Biochemist: The target is PTS lactose/cellobiose transporter subunit IIA, from Bacillota: MEEIIFELIANGGTAKSLAYEAIHASEEGDFDKAESLLEEGHDYLLKAHKAQTKLITDEMNEKPVALSLLMVHAQDHLMTALEVNDLAKILIKQNRRLASLEIKIQQNQ

The starting minibinder is: QNMEEMIEEDLKLAKKMLERIRELKEEEDDEEKRRRRRRLAYLLWDFLQSISYFADDGEDVEEFFSEDDFREIFEAIAQ

Predicted starting complex, target first:
Amino acid sequence: MEEIIFELIANGGTAKSLAYEAIHASEEGDFDKAESLLEEGHDYLLKAHKAQTKLITDEMNEKPVALSLLMVHAQDHLMTALEVNDLAKILIKQNRRLASLEIKIQQNQ
Amino acid sequence: QNMEEMIEEDLKLAKKMLERIRELKEEEDDEEKRRRRRRLAYLLWDFLQSISYFADDGEDVEEFFSEDDFREIFEAIAQ
């Protein structure tokens, strides 16, 4: 059971970190890198989701899962990772639009 | 590809969780069963959010779970 908690925290945390790296890459204008980082993060979110599904399956088969502050905390890591990744997609889209406008402004000067 | 199959299986599991939450309510005089019911409701609440992330715009969750279902999950958490 501790392995499932670790998988939730580690994979969720990795996906969150990759989302921030993707935003930073988009701020530098490297949108291919930003998209690649988001795709990698999506794979980590999927791993965290599958760990969540395993936790649920064990619970439904009456295999004891200690309800603990750590288990609740681990699920919060997944929840916040999902939100950060959604926001990262929006921010990267806005950075693409900003980069486009900056090019047009430079061309008019 | 397999994302739609995963979502479909997850939603079926979520429905089974809700059925178990209902079953455990009928046995609520047992402290362990009350604790299991609350634990399942917490798991289901977060699970539906996660399914919603992977589903297109979360529409699949709204097709399978009514407002009464969500209220029931919340009441199980609070009880």
């Amino acid at each position: 059971m501790e392995e499932i908690i670790f998988e939730l925290i580690a994979n969720g945390g990795t996906a969150k970190s990759l989302a921030y790296e993707a935003i930073h890459a988009s701020e530098e204008g490297d949108f291919d890198k930003a998209e690649s980082l988001l795709e990698e993060g999506h794979d980590y979110l999927l791993k965290a989701h599958k760990a969540q599904t395993k936790l649920i399956t064990d619970e439904m088969n009456e295999k004891p899962v200690a309800l603990s502050l750590l288990m609740v905390h681990a699920q919060d890591h997944l929840m916040t990772a999902l939100e950060v990744n959604d926001l990262a997609k929006i921010l990267i889209k806005q950075n693409r639009r900003l980069a486009s406008l900056e090019i047009k402004i430079q061309q008019n000067q | 590809q397999n994302m739609e199959e995963m979502i479909e299986e997850d939603l079926k599991l979520a429905k089974k969780m809700l059925e178990r939450i209902r079953e455990l309510k009928e046995e609520e005089d047992d402290e362990e069963k009350r604790r299991r019911r609350r634990r399942l409701a917490y798991l289901l609440w977060d699970f539906l959010q996660s399914i919603s992330y992977f589903a297109d715009d979360g529409e699949d969750v709204e097709e399978f779970f009514s407002e009464d279902d969500f209220r029931e999950i919340f009441e199980a958490i609070a009880q």

Structural biologist: All structures and binding effects here are model predictions, not experimental findings.

Biochemist: Which way does affinity move with the binder swaps methionine 6 to isoleucine, leucine 13 to isoleucine and arginine 39 to histidine?

Structural biologist: Downward, as predicted. In helix 1, Ile6 loses the target's Leu46 and His49, and Ile13 only grazes its Ile56. In helix 2, His39 drops the salt bridge to target Glu59.

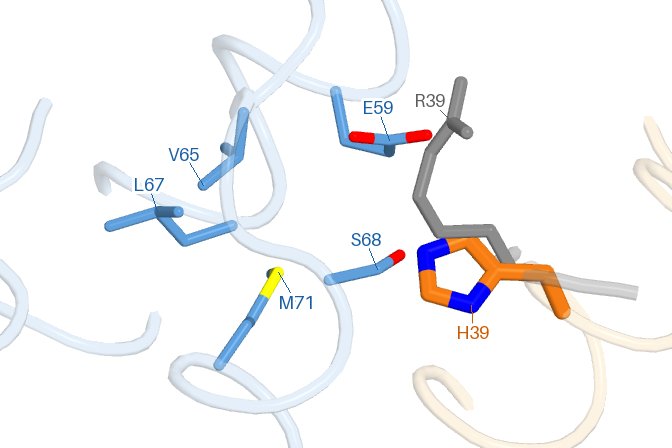
Arginine 39 to histidine near target Glu59, with old side chains gray, new ones orange and target residues blue. The close-ups each come from a single predicted structure, whose polar contacts are dashed; some don't hold up in repeat predictions, and the text doesn't count them.

Biochemist: Do aspartate 46 to asparagine and tyrosine 53 to phenylalanine, in helix 2, impair binding?

Structural biologist: No, predicted binding improves, making this the current lead. Asn46 gains a hydrogen bond to target Gln75, and Phe53 adds the target's His42 and Asn85. Shedding a charge and a hydroxyl may ease burial.

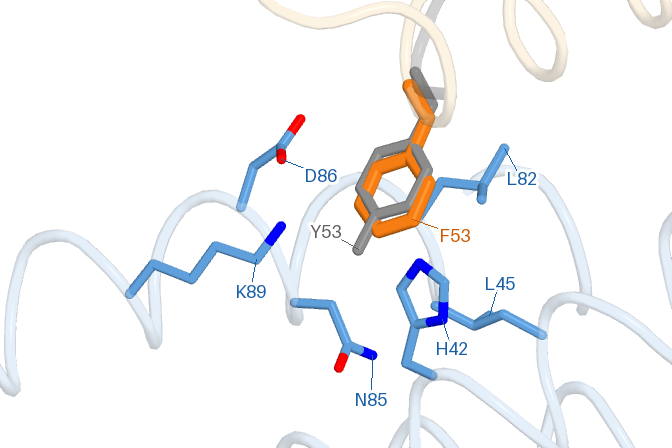
Tyrosine 53 to phenylalanine near target His42, Leu45 and Leu82.

Biochemist: Are phenylalanine 47 to methionine and isoleucine 51 to leucine an upgrade?

Structural biologist: No, a predicted downgrade. Leu51 settles against target His49, but Met47 loses the target's His49 and Gln52, keeping only Ile56. A broad ring probably covers this patch better.

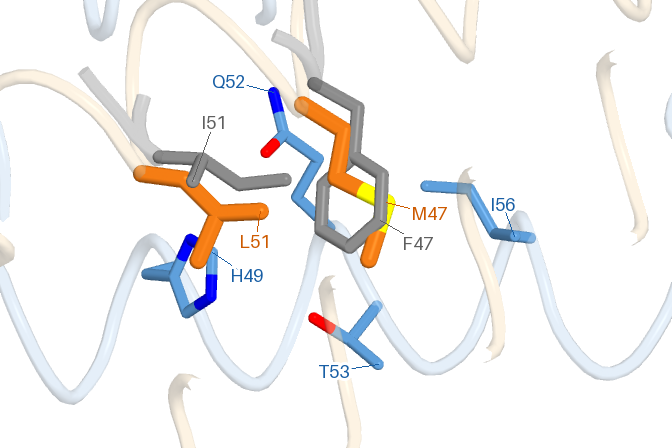
Phenylalanine 47 to methionine and isoleucine 51 to leucine near target His49 and Ile56.

Biochemist: Is binding better after leucine 13 to phenylalanine, serine 50 to alanine and phenylalanine 54 to tryptophan?

Structural biologist: It's predicted to be far worse. Both larger rings reach more target residues, but Ala50 cannot keep serine's hydrogen bonds to target His49 and Gln52. Extra bulk may not compensate.

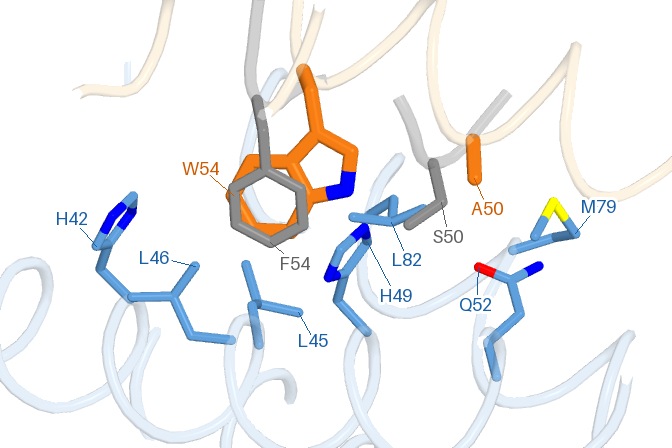
Phenylalanine 54 to tryptophan and serine 50 to alanine near target His49 and Gln52.

Biochemist: Where do phenylalanine 47 to tyrosine, glutamine 49 to glutamate and phenylalanine 53 to tyrosine send affinity?

Structural biologist: Neither way; it's likely unchanged. Tyr47 and Tyr53 hydrogen-bond to target Thr53 and Lys89 respectively, and Glu49 stays against target Met79. Binder Asn46 loses its hydrogen bond, perhaps offsetting the gains.

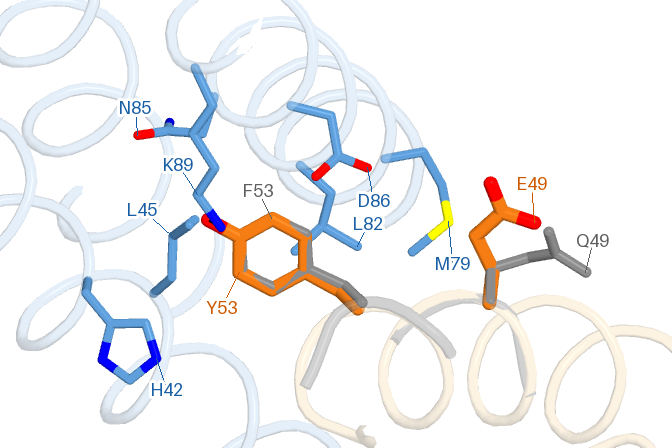
Phenylalanine 53 to tyrosine and glutamine 49 to glutamate near target Lys89 and Met79.

Biochemist: Do leucine 43 to glycine, phenylalanine 53 to threonine and phenylalanine 54 to methionine hurt binding?

Structural biologist: Yes, severely, in the prediction. No reliable bound arrangement emerges, so new contacts can't be read. Helix 2 presumably loses too much hydrophobic surface, and glycine may destabilize it.

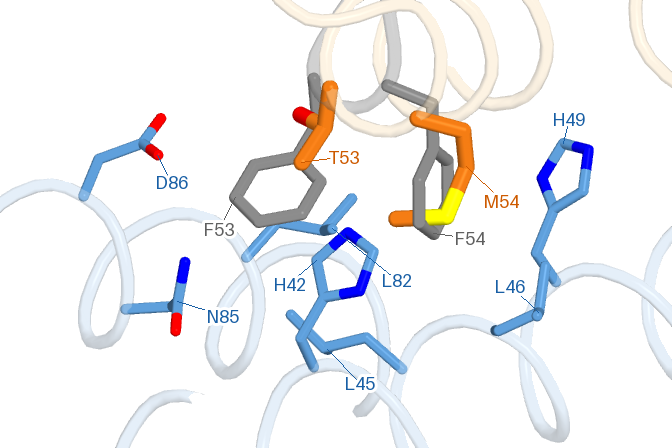
Phenylalanine 53 to threonine and phenylalanine 54 to methionine near target Leu45 and Leu82.

Biochemist: Do arginine 36 to lysine, leucine 40 to isoleucine and glutamine 49 to lysine upgrade the current lead?

Structural biologist: No, it's a predicted sideways move. Lys36 gains a salt bridge to target Glu62, while Ile40 and Lys49 simply inherit contacts with target Met60 and Met79.

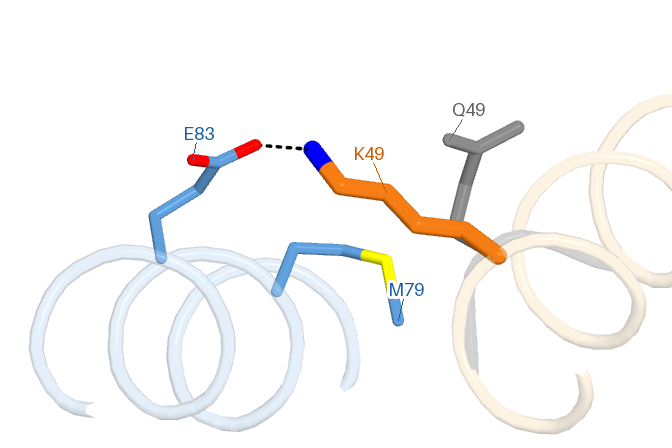
Glutamine 49 to lysine near target Met79 and Glu83.

Biochemist: Is binding better with lysine 16 to glutamate, arginine 36 to lysine and phenylalanine 54 to glutamate?

Structural biologist: No, far worse in the model. Position 16 still just brushes the target, and Lys36 again pairs with target Glu62. Glu54 hydrogen-bonds to target His49 but abandons His42, Leu45 and Leu46, a patch probably unsuited to charge.

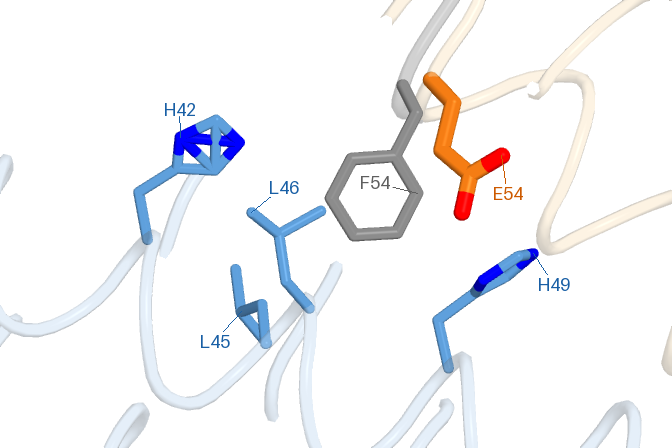
Phenylalanine 54 to glutamate near target Leu45, Leu46 and His49.

Biochemist: How does affinity shift with glutamate 19 to aspartate, phenylalanine 47 to tyrosine and glutamine 49 to arginine?

Structural biologist: Likely upward, and this becomes the current lead. Asp19 makes no lasting contact. Tyr47 hydrogen-bonds to target Thr53, and Arg49 forms salt bridges with target Glu83 and Asp86. Arginine may reach those acids better than lysine did, though no step isolates it.

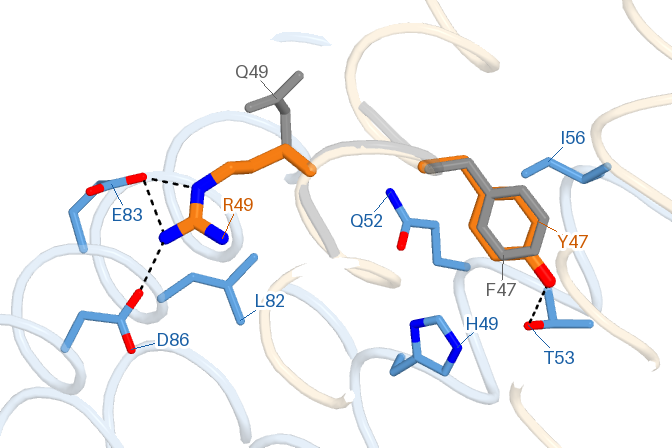
Phenylalanine 47 to tyrosine and glutamine 49 to arginine near target Thr53, Glu83 and Asp86.

Biochemist: Is binding impaired by tyrosine 47 to leucine, phenylalanine 53 to leucine and phenylalanine 54 to glycine?

Structural biologist: Yes, predicted binding falls sharply. Leu47 keeps only target Ile56, Leu53 shifts to target Met79 and Leu82, and Gly54 vacates the patch around target Leu45. Smaller residues apparently cannot replace these rings together.

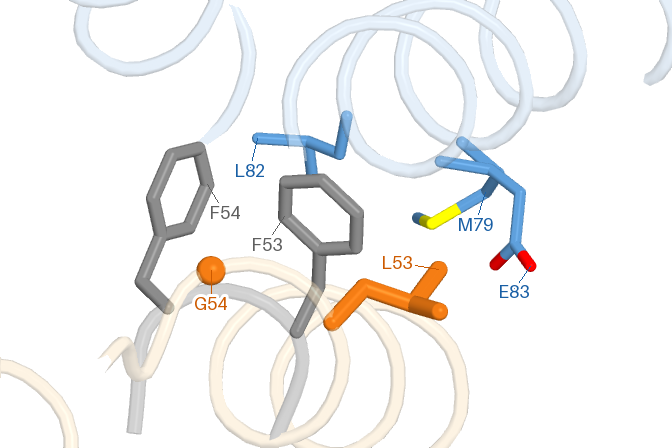
Phenylalanine 53 to leucine and phenylalanine 54 to glycine near target Met79 and Leu82, with the old binder overlaid on the new pose.

Biochemist: Are tyrosine 47 to serine and arginine 49 to phenylalanine an upgrade?

Structural biologist: No, a large predicted downgrade. Ser47 loses the hydrogen bond to target Thr53 and scarcely reaches the target. Phe49 still lies against target Met79 and Leu82 but cannot form arginine's salt bridges.

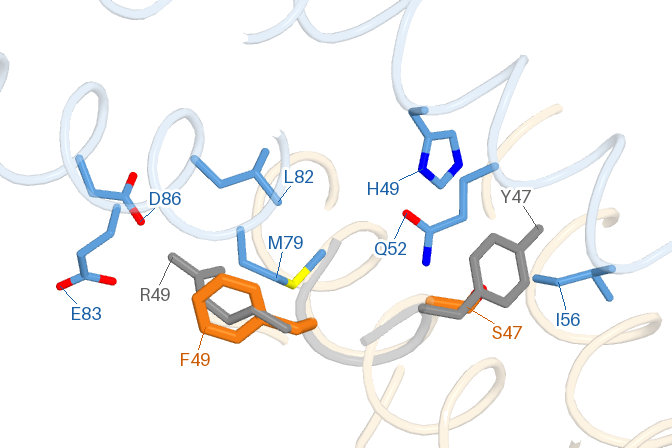
Arginine 49 to phenylalanine and tyrosine 47 to serine near target Glu83, Asp86 and Ile56.

Biochemist: Is binding better after arginine 20 to glutamine, leucine 43 to tyrosine and phenylalanine 54 to tyrosine?

Structural biologist: Not better; predicted binding is about level. Gln20 keeps target Met60. Tyr43 hydrogen-bonds to the target's loop backbone at Val65 and Ala66, and Tyr54 to its backbone at Leu45 and Leu46. Binder Arg36 loses a salt bridge and Ser50 a hydrogen bond, possibly cancelling the gains.

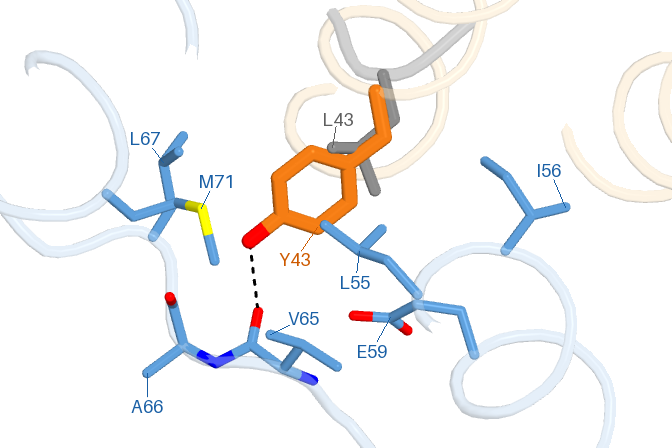
Leucine 43 to tyrosine near target Val65, Ala66 and Leu67.

Biochemist: Which way do methionine 17 to leucine, aspartate 30 to serine and aspartate 60 to valine push affinity?

Structural biologist: Likely upward, so this is now the current lead. Leu17 keeps target Ile56 and Met60, while Ser30, in a loop, and Val60, in helix 3, make no lasting contact. These contacts don't explain the gain, though binder Arg36 and Arg39 now hydrogen-bond to the target's loop backbone.

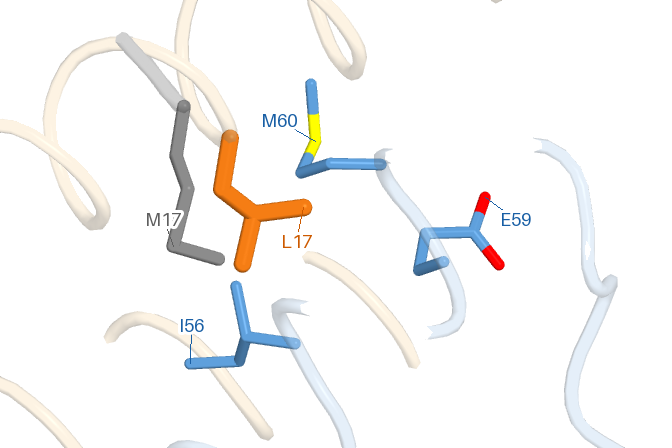
Methionine 17 to leucine near target Ile56 and Met60.

Biochemist: Do arginine 36 to lysine and tyrosine 42 to phenylalanine, in helix 2, impair binding?

Structural biologist: Yes, the model says so. Lys36 loses arginine's links to target Glu59 and Val65. Phe42 lacks the hydroxyl that bonded to target Asp76, and shifts toward Leu67 and Gln75.

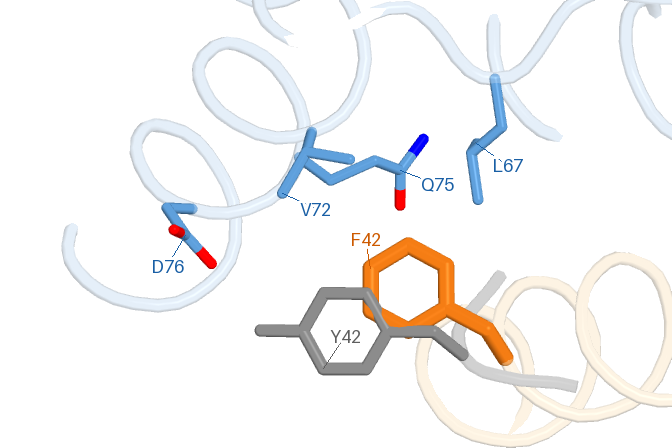
Tyrosine 42 to phenylalanine near target Gln75 and Asp76.

Biochemist: Are lysine 16 to glutamine, tyrosine 42 to phenylalanine and glutamate 62 to glycine an upgrade?

Structural biologist: No, a predicted downgrade. Gln16 only skims the target and Gly62 stays clear. Phe42 again loses target Asp76, suggesting the hydroxyl matters, although glycine could also loosen helix 3.

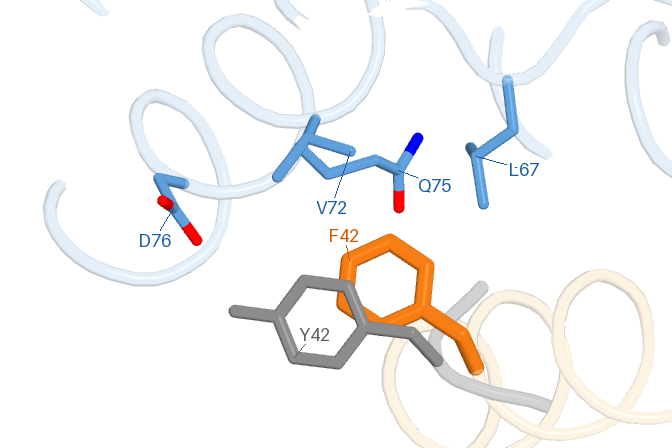
Tyrosine 42 to phenylalanine near target Val72 and Asp76.

Biochemist: Is binding better after glutamine 1 to serine and asparagine 2 to alanine?

Structural biologist: Not better; it's predicted to be about the same. Both sit at the binder's N-terminus, without lasting target contact before or after.

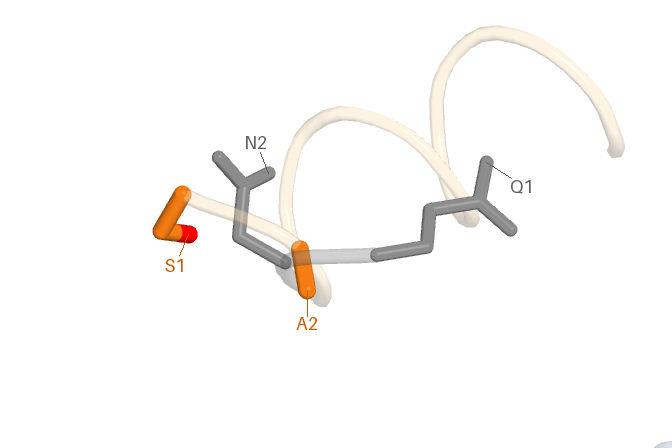
Glutamine 1 to serine and asparagine 2 to alanine, with the old binder overlaid on the new pose and no target residue close enough to draw.

Biochemist: Where does affinity go with aspartate 10 to threonine, arginine 39 to leucine and arginine 49 to asparagine?

Structural biologist: Likely downward. Thr10 preserves the hydrogen bond to target His49. However, Leu39 cannot bond to the backbone of target Leu67, and the short, neutral Asn49 loses target Glu83 and Asp86.

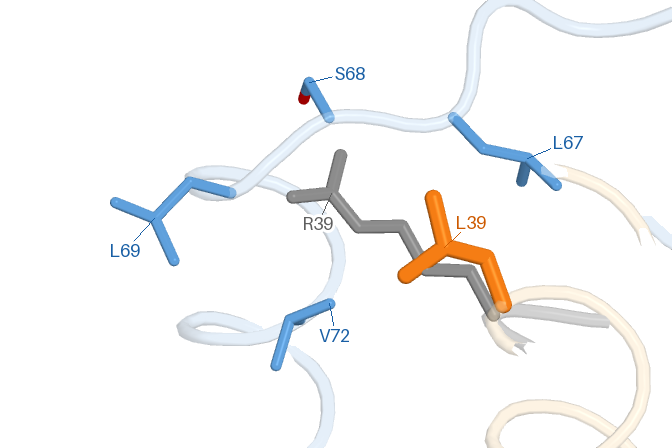
Arginine 39 to leucine near target Leu67 and Val72.

Biochemist: Do tyrosine 47 to tryptophan, serine 50 to threonine and phenylalanine 54 to asparagine impair binding?

Structural biologist: Yes, heavily, as modelled. Trp47 and Thr50 lose hydrogen bonds to target Thr53 and His49 respectively. Small, polar Asn54 hardly meets the patch that phenylalanine covered.

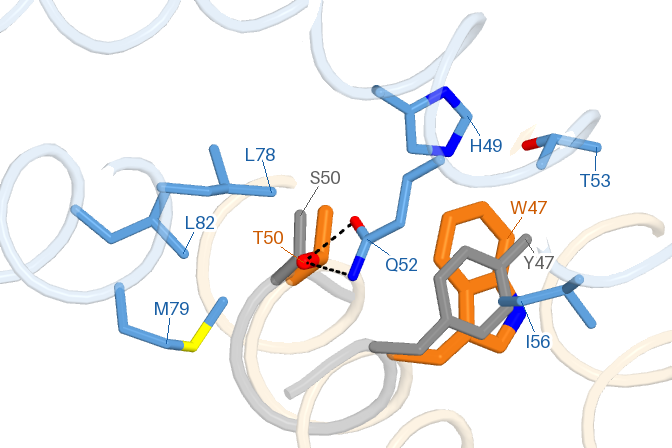
Tyrosine 47 to tryptophan and serine 50 to threonine near target His49, Gln52 and Thr53.

Biochemist: Which design comes out best?

Structural biologist: The current lead from step 13, which also carries the swaps from steps 2 and 9. It's predicted to bind far better than the start, with a confidently modelled interface: QNMEEMIEEDLKLAKKLLDRIRELKEEEDSEEKRRRRRRLAYLLWNYLRSISFFADDGEVVEEFFSEDDFREIFEAIAQ

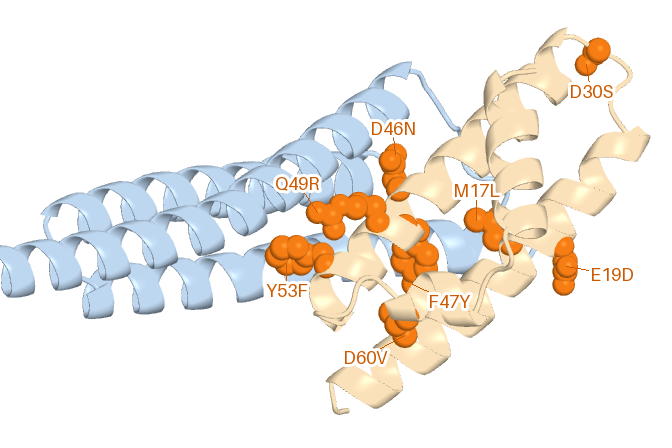
The final complex, with the target pale blue, the binder pale orange and side chains differing from the start as orange spheres.

Biochemist: What does this target want from a binder?

Structural biologist: The predictions favor an aromatic face on helix 2: Tyr47 over target Ile56 and Thr53, and Phe53 and Phe54 around target Leu45. Tyrosine seems tolerated at binder positions 53 and 54.

They also favor polar partners: Tyr42 for target Asp76, Asn46 for Gln75, Arg49 for Glu83 and Asp86, and Ser50 for His49 and Gln52. Binder Arg36 and Arg39 hold the target's loop, while Met6, Leu13, Leu17 and Leu43 supply hydrophobic contact.

Swaps always came in groups, so individual roles are inferred. Still, the predictions argue against shrinking the rings, putting charge at position 54, or trading hydrogen bonds and salt bridges for bulk.